The target was a tetratricopeptide repeat protein from the Bacteroidota/Chlorobiota group.

Target sequence: MQNTRLEQLKQYLLNEPDDSFLKYAIATEYIKLDQLDEALNYFTELVTTDENYVGTYYHLGKLYEKLSKKDDAEATYKKGLMIARKAGKMHAAAELQQALNSVLGLDYEDD

Starting nanobody (VHH) binder, numbered sequentially along its chain: DVQLVESGGGLVQPGGSLRLSCAASESILSTIRFAWYRQGPGEQRELVAVIFITGVALYADSVKGRFTISRDNAKNMVYLLMSNLRPEDTAVYYCNRVTTGPWGQGTQVTVSS

The two are predicted to dock like this:
């Protein structure tokens, strides 16, 4: 069975192999399909080619949590937080901080 | 200065197979992607296949299912395995890193009965 959206995105990426959004979009489609190893491959390509693409880090961190790789998730959120703050992307930074706190167990009420 | 040298082309009958090679003069461990391009007579150069650093490969619709791109980082080689070749696959084939760099001489593939 042909997946039309995923195959369309892949054809777009073939024609624009440096496009960070396309790698991101393909990776998130694979997450929706529960094909987590494929998603990880595309996020790895994205981080390798454009570490300043802030959108990567929240989803990659969540992917690592799904894979039971808590240490990798923590490292990913920390890196994303640094990148988001440096870029002045405060909404992304807040989202990443919340995700980091959650993975570290720091979101209980008497905090 | 990184050199990429294409080889393995030749004359083949329709339905035949060839494996093209792309030899790099330096280590390719950190090269984020390679691509094969082709240019037929009177045509513009077109992208045929891309392989990324993780081994993920993408193909033009015209060659999907018939061509396989691969990389061997230990040997500093990129390959294009072409099967079920057709006359319209006749072209000079080039290996490149996609984003920059001069084109090599290429390797001629001719599919003719």
């Amino acid at each position: 069975m042909q997946n039309t959206r995923l195959e369309q995105l892949k054809q777009y990426l073939l024609n624009e192999p440096d496009d960070s959004f396309l790698k991101y979009a393909i990776a998130t489609e694979y997450i929706k399909l529960d094909q987590l190893d494929e998603a990880l491959n595309y996020f790895t390509e994205l981080v390798t080619t454009d570490e300043n693409y802030v959108g990567t880090y929240y989803h990659l961190g969540k992917l690592y949590e799904k894979l039971s790789k808590k240490d990798d998730a923590e490292a990913t959120y920390k890196k994303g937080l640094m990148i988001a703050r440096k870029a002045g992307k405060m909404h992304a930074a807040a989202e990443l901080q919340q995700a980091l706190n959650s993975v570290l167990g720091l979101d209980y009420e008497d905090d | 200065d990184v050199q990429l040298v294409e080889s393995g082309g030749g004359l083949v009958q329709p339905g035949g197979s060839l494996r093209l090679s792309c030899a790099a003069s330096e280590s390719i461990l950190s090269t984020i992607r390679f691509a094969w391009y082709r240019q037929g007579p009177g045509e513009q150069r077109e992208l045929v296949a891309v392989i990324f650093i993780t081994g993920v490969a993408l193909y033009a619709d015209s060659v999907k299912g018939r061509f396989t791109i691969s990389r061997d980082n230990a040997k500093n080689m990129v390959y294009l395995l072409m099967s079920n070749l057709r006359p319209e696959d006749t072209a000079v084939y080039y290996c490149n890193r996609v984003t920059t760099g001069p084109w090599g001489q290429g390797t001629q593939v001719t599919v003719s009965s």

All structures and changes in binding described here were computed, and none was measured.

## Step 1: L58F/V98P

Assuming the binder acquired L58F/V98P, the complex was predicted to be less stable than with the starting design, which served as the reference. The binder's L58, in CDR2, had rested against target K10, L13 and L14, and its V98, in CDR3, against target P17. The variant could not be placed reliably. Phenylalanine may have crowded the helical surface, or proline may have bent CDR3.

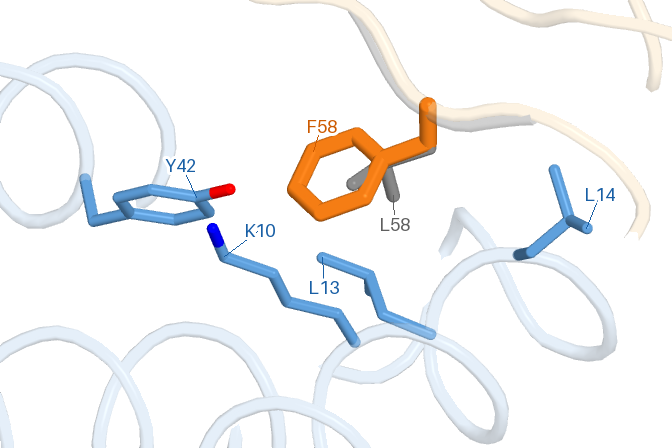
L58F overlaid on the reference pose, with the old side chain in gray, the new one in orange and target K10, L13, L14 and Y42 in blue. Only one of the repeated predictions is pictured each time, with dashes for its possible hydrogen bonds; the discussion ignores those that don't recur across predictions.

## Step 2: R33E/L58Y/T99D

The main finding for R33E/L58Y/T99D was a greatly weakened predicted interaction. In CDR1, the binder's R33 had formed a salt bridge with target D18, which its T99 only grazed. No dependable pose emerged, but acids at both positions could have repelled D18, and tyrosine again brought a ring to position 58.

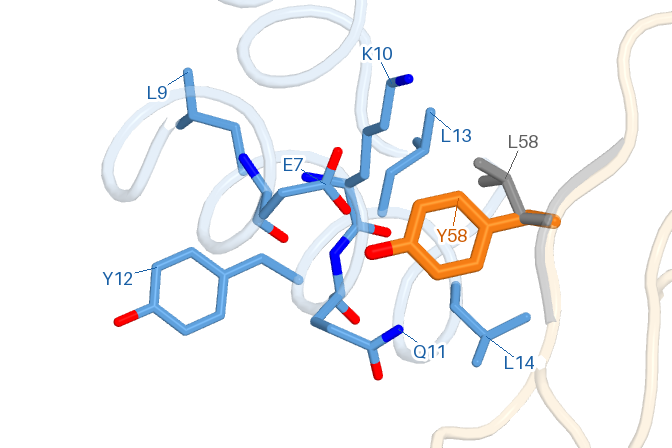
L58Y overlaid on the reference pose, near target K10, L13 and L14.

## Step 3: F52I/V98I

The model suggested that F52I/V98I left affinity far lower than before. The binder's F52, in CDR2, had lain against target L13, P17 and E45. Both swaps kept hydrophobic character, so shape was the likelier problem, although the variant's position was too uncertain to show which fitted poorly.

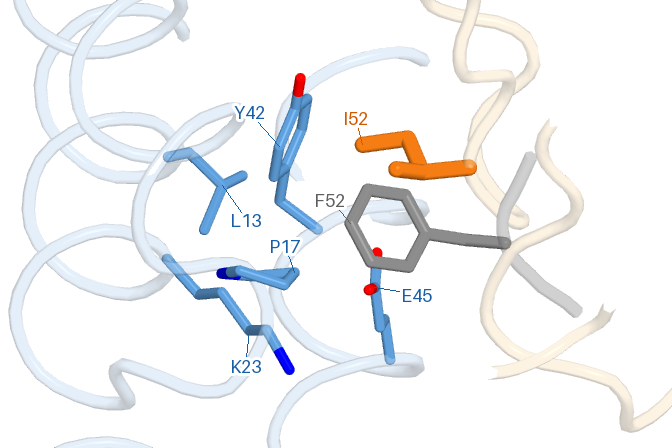
F52I beside target L13, P17, K23, Y42 and E45.

## Step 4: R33Y/I53L/L58I

The R33Y/I53L/L58I variant showed poorer predicted binding. It gave up the salt bridge to target D18 and reshaped two aliphatic CDR2 residues, including I53, which had touched target T48 and made a backbone hydrogen bond to E45. With no settled pose, the loss could not be assigned to any one swap.

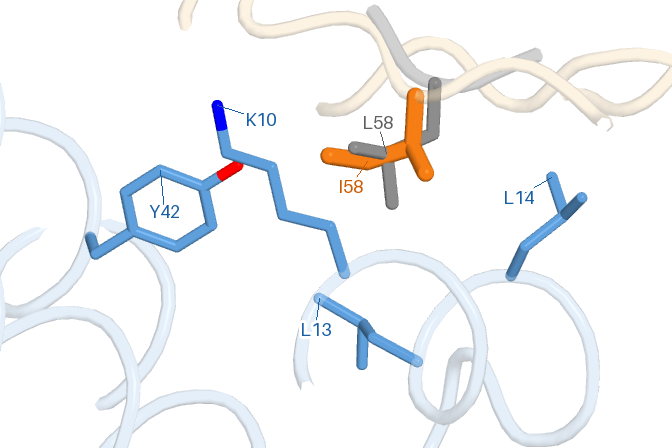
L58I beside target K10, L13, L14 and Y42.

## Step 5: F52W/T99A

For F52W/T99A, computed affinity fell sharply. The binder's T99 had made little contact, so the larger ring at position 52, between target L13, P17 and E45, was the more obvious suspect. The new contacts could not be resolved, and an effect of alanine on CDR3 remained possible.

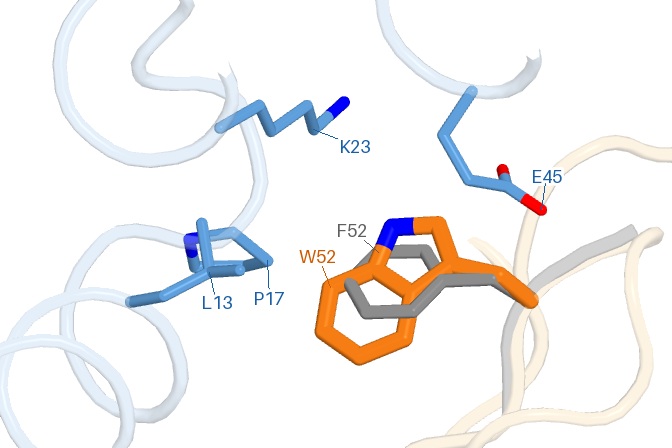
F52W overlaid on the reference pose, near target L13, P17, K23 and E45.

## Step 6: V98A

With V98A in the binder, the complex was expected to be about as stable as before. Alanine did not maintain valine's contact with target P17, which suggested that this contact contributed little. The swap was not kept.

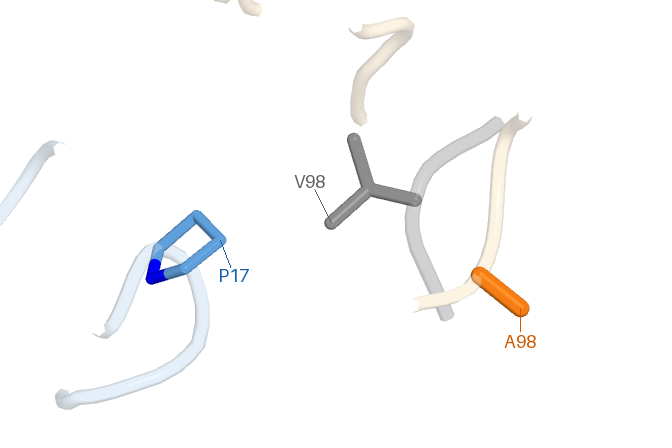
V98A beside target P17.

## Step 7: I53R

The effect of I53R was to weaken the modelled interaction. Arginine might have paired with target E45, but no reliable pose formed. A long, charged side chain was probably a poor substitute for the compact isoleucine that had rested on target T48.

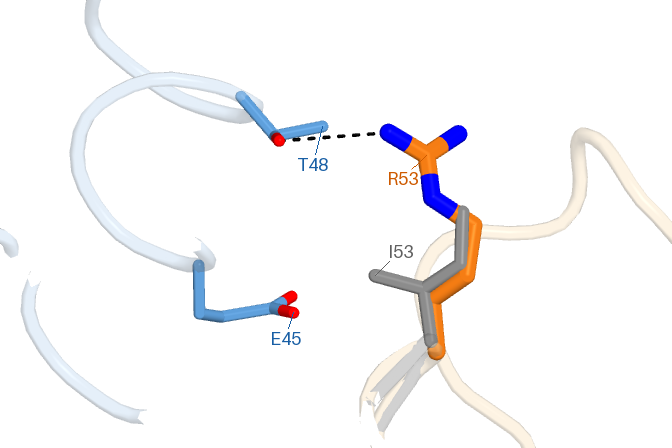
I53R beside target E45 and T48.

## Step 8: R33Y/T54D/V98G

The model indicated that R33Y/T54D/V98G lowered affinity, and the binder adopted a different pose. Its T54, in CDR2, had touched target T44 and E45 and hydrogen-bonded to E45 through both backbone and side chain. D54 instead formed a salt bridge with target R5 and a hydrogen bond with Q8. The binder's Y33 hydrogen-bonded to target D19 and lay against F21 and L22, while its G98 only brushed D19. Repulsion between aspartate and E45 may have driven the move.

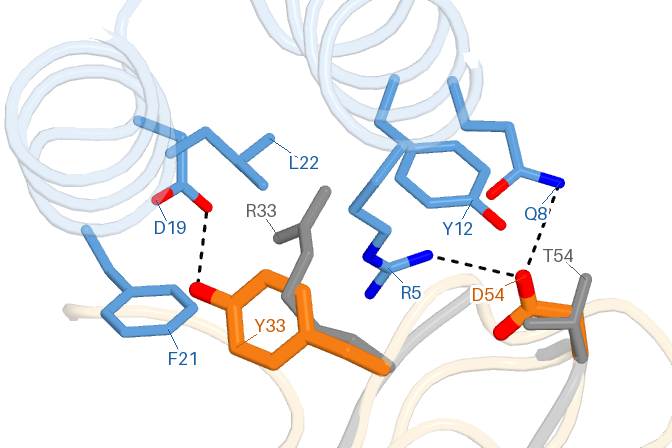
T54D and R33Y near target R5, Q8, Y12, D19, F21 and L22, with the old binder overlaid on the new pose.

## Step 9: V56N

The V56N variant showed weaker computed binding. The binder's V56, in CDR2, had sat against target N41 and Y42, whereas the asparagine variant had no well-defined placement. The site appeared to prefer a nonpolar group, perhaps because an amide would lose water contacts without finding good partners.

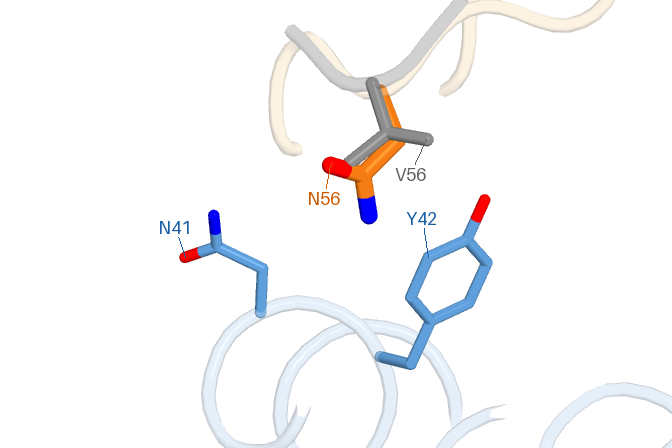
V56N beside target N41 and Y42.

## Step 10: F52E/I53R

For F52E/I53R, predicted affinity dropped steeply. Arginine at position 53 had already been unfavorable alone. Glutamate probably compounded the loss by removing the ring that covered target L13 and P17 and placing a negative charge near E45, though no trustworthy pose confirmed this.

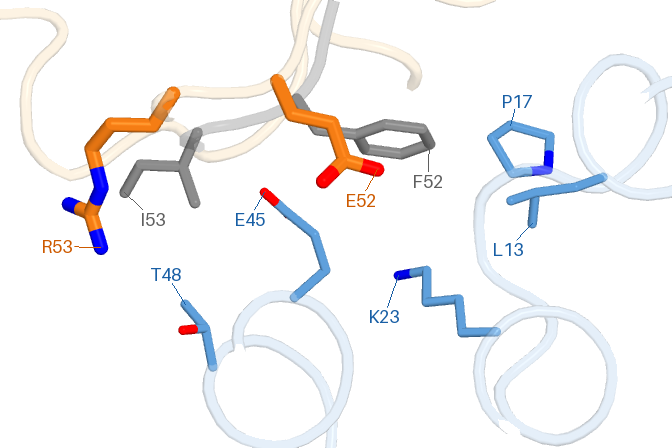
F52E and I53R overlaid on the reference pose, near target L13, P17, K23, E45 and T48.

## Step 11: I53T/T99D

If the binder took on I53T/T99D, the complex was predicted to lose stability. Threonine offered less nonpolar surface to target T48, and aspartate put an acid near target D18. Either could have mattered, and the variant's contacts remained undetermined.

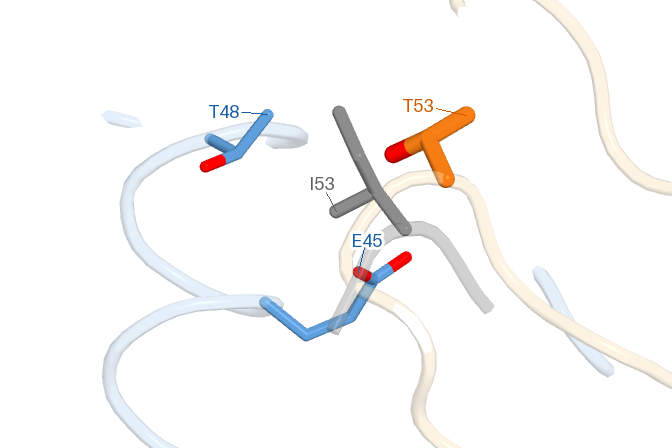
I53T beside target E45 and T48.

## Step 12: V56W/T99R

The result of V56W/T99R was a much weaker predicted interaction. Tryptophan may have been too large for the space that valine filled beside target N41 and Y42. Arginine could in principle have reached target D18, but no convincing pose supported such a pairing.

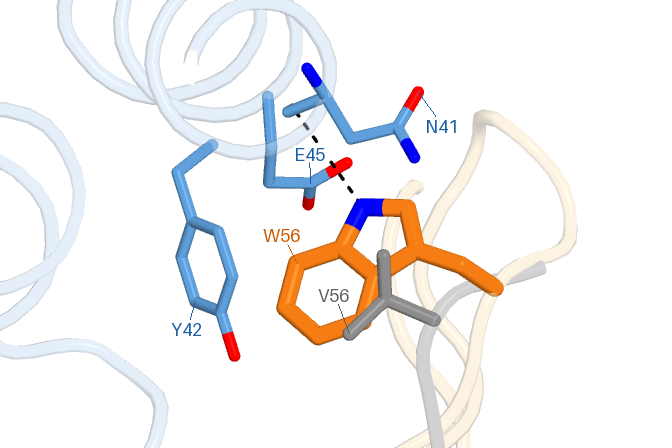
V56W beside target N41, Y42 and E45.

## Step 13: F52Y/I53K/Y59I

The model suggested that F52Y/I53K/Y59I left affinity far below the reference, and the binding geometry was unresolved. The binder's Y59, in CDR2, had bonded to target Q11 through its backbone, which isoleucine could also supply. Likelier causes were the added hydroxyl near target L13 and P17, or the lysine at position 53, which resembled the earlier arginine.

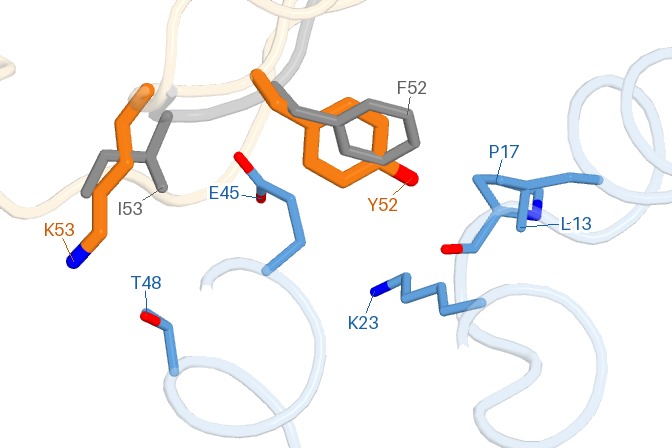
F52Y and I53K overlaid on the reference pose, near target L13, P17, K23, E45 and T48.

## Step 14: V56M/L58D

The V56M/L58D variant showed poorer modelled binding and could not be positioned with confidence. Aspartate offered a possible partner for target K10, but covering L13 and L14 with a charge was probably costly. The effect of methionine beside target N41 and Y42 could not be separated from this.

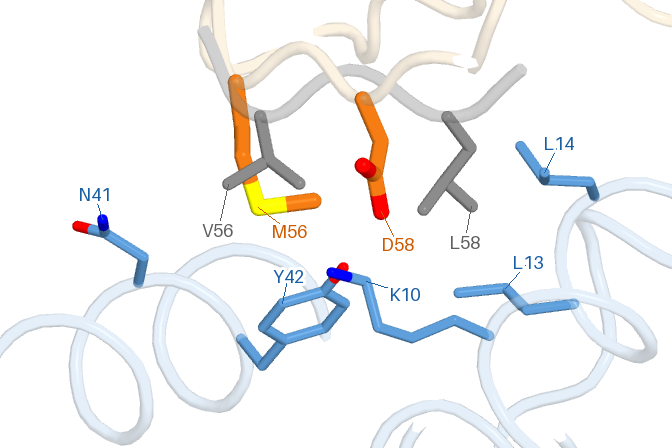
L58D and V56M beside target K10, L13, L14, N41 and Y42.

## Step 15: R33Y/V56I/Y59G

For R33Y/V56I/Y59G, computed affinity rose greatly, and the variant became the reference. The binder's R33 had paired with target D18 but also lay near the like-charged K23. Y33 removed both interactions and rested against P17 and D18. The binder's I56 kept target N41 and Y42 and extended to E45, while G59 preserved the backbone hydrogen bond to target Q11. Elsewhere, the binder's F52 gained contact with target K23, and its D61 with Q11.

Closer packing and relief of repulsion were plausible causes. R33Y had also appeared in two weaker variants, however, so the gain could be credited only to the combination.

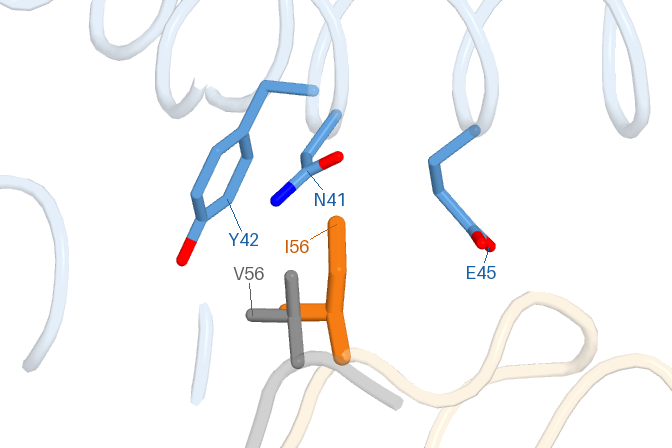
V56I beside target N41, Y42 and E45.

## Step 16: F52M/L58I

Once the reference acquired F52M/L58I, the complex was predicted to be more stable, and both swaps were kept. The binder's M52 retained target L13, P17 and E45 but lost K23, and its I58 touched the same target residues as leucine had. The flexible methionine may have let CDR2 settle closer, since the binder's V50 now reached target P17. L58I had been part of a weaker variant in step 4, so its own contribution was unclear.

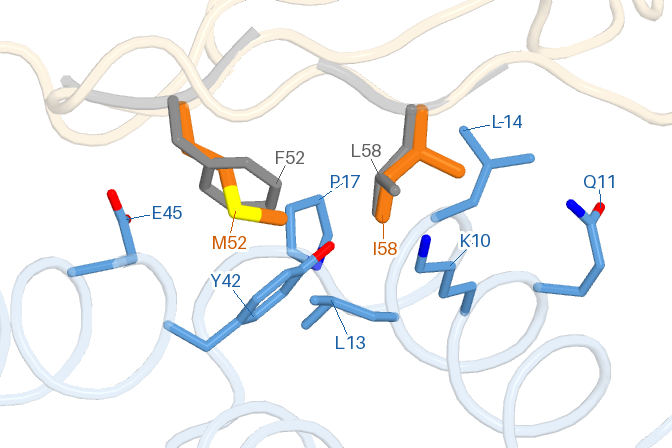
F52M and L58I beside target K10, Q11, L13, L14, P17, Y42 and E45.

## Step 17: M52F/T54W

The consequence of M52F/T54W was a far weaker modelled interaction. The binder's F52 regained target K23, its I53 recovered a backbone bond to E45, and its V50 lost P17. W54 kept the packing with target T44, E45 and T48 and the backbone bond to E45, but exchanged threonine's side-chain hydrogen bond to E45 for one to T48. Because phenylalanine had been tolerated in step 15, tryptophan's bulk or the lost bond was the likelier cause. Neither swap was kept.

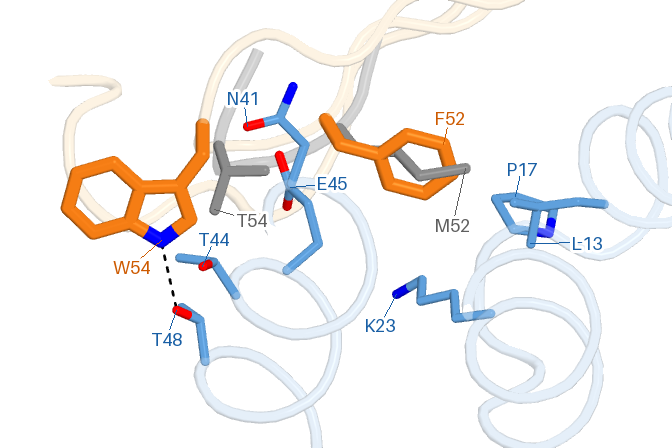
T54W and M52F beside target L13, P17, K23, N41, T44, E45 and T48.

## Step 18: F34M/M52L

The model indicated that F34M/M52L raised affinity, and this variant became the reference. The binder's position 34, in CDR1, made no lasting target contact before or after, and its L52 kept target P17 and E45 but lost L13. The binder's Y33 gained hydrogen bonds to target D18 and K23, and its I53 regained the backbone bond to E45. A small shift in the loops may have made these bonds possible, outweighing the packing lost between binder V50 and target P17 and between binder I53 and target T48.

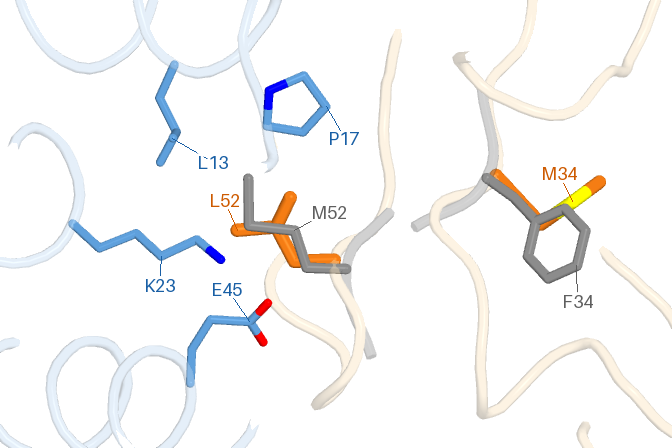
M52L and F34M, shown with target L13, P17, K23 and E45.

## Step 19: T99P

The T99P variant showed better predicted binding and was kept. Neither threonine nor proline held a stable target contact, so the effect appeared indirect. Proline may have stiffened CDR3 and helped position nearby residues: the binder's Y33 gained a hydrogen bond to the backbone of target P17, and its V50 touched P17 again.

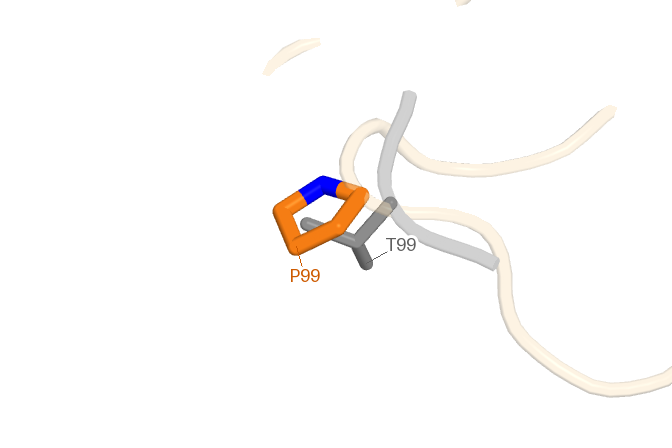
T99P, with no target residue close enough to be drawn.

## Final design

The best design carried R33Y/F34M/F52L/V56I/L58I/Y59G/T99P. It was predicted to bind far better than the starting design, with a confidently modelled interface.

Final sequence: DVQLVESGGGLVQPGGSLRLSCAASESILSTIYMAWYRQGPGEQRELVAVILITGIAIGADSVKGRFTISRDNAKNMVYLLMSNLRPEDTAVYYCNRVPTGPWGQGTQVTVSS

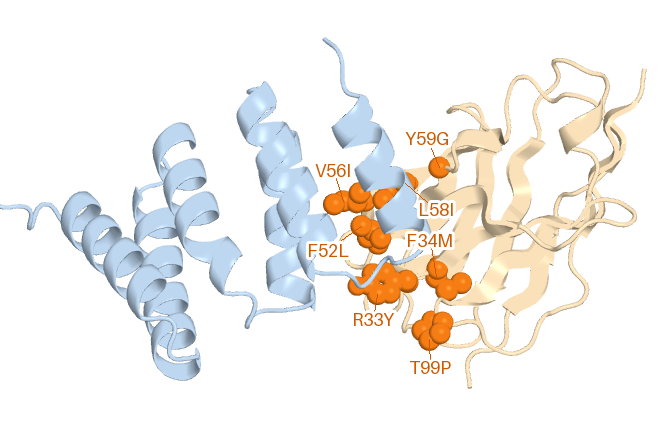
The whole final complex, with the target in pale blue, the binder in pale orange and the side chains that differ from the start as orange spheres.

## What the predictions favored

The predictions favored a largely aliphatic binder surface centered on CDR2. Binder I58 covered target K10, L13 and L14, supported by L47 and V50 at L14. Binder L52 met target P17 and E45, I56 met N41, Y42 and E45, and I53 met T49. Shape seemed to matter as well as hydrophobicity, since leucine and methionine at position 52 appeared in improved variants and isoleucine in a much weaker one.

Polar contacts anchored this surface. The binder's small T54 hydrogen-bonded to target E45 through side chain and backbone, aided by the backbone of I53. The backbones of binder G59 and D61 held target Q11. At binder position 33, a neutral tyrosine could bond to both target D18 and K23 while lying against P17. In CDR3, position 98 tolerated alanine, and proline at 99 helped without a steady contact of its own.

The predictions argued against arginine at binder position 53 and asparagine at 56, each tested alone. Less certainly, because the swaps came in combinations, they disfavored tryptophan at 52, 54 or 56, aromatic rings at 58, and acids at 33, 52, 54, 58 or 99.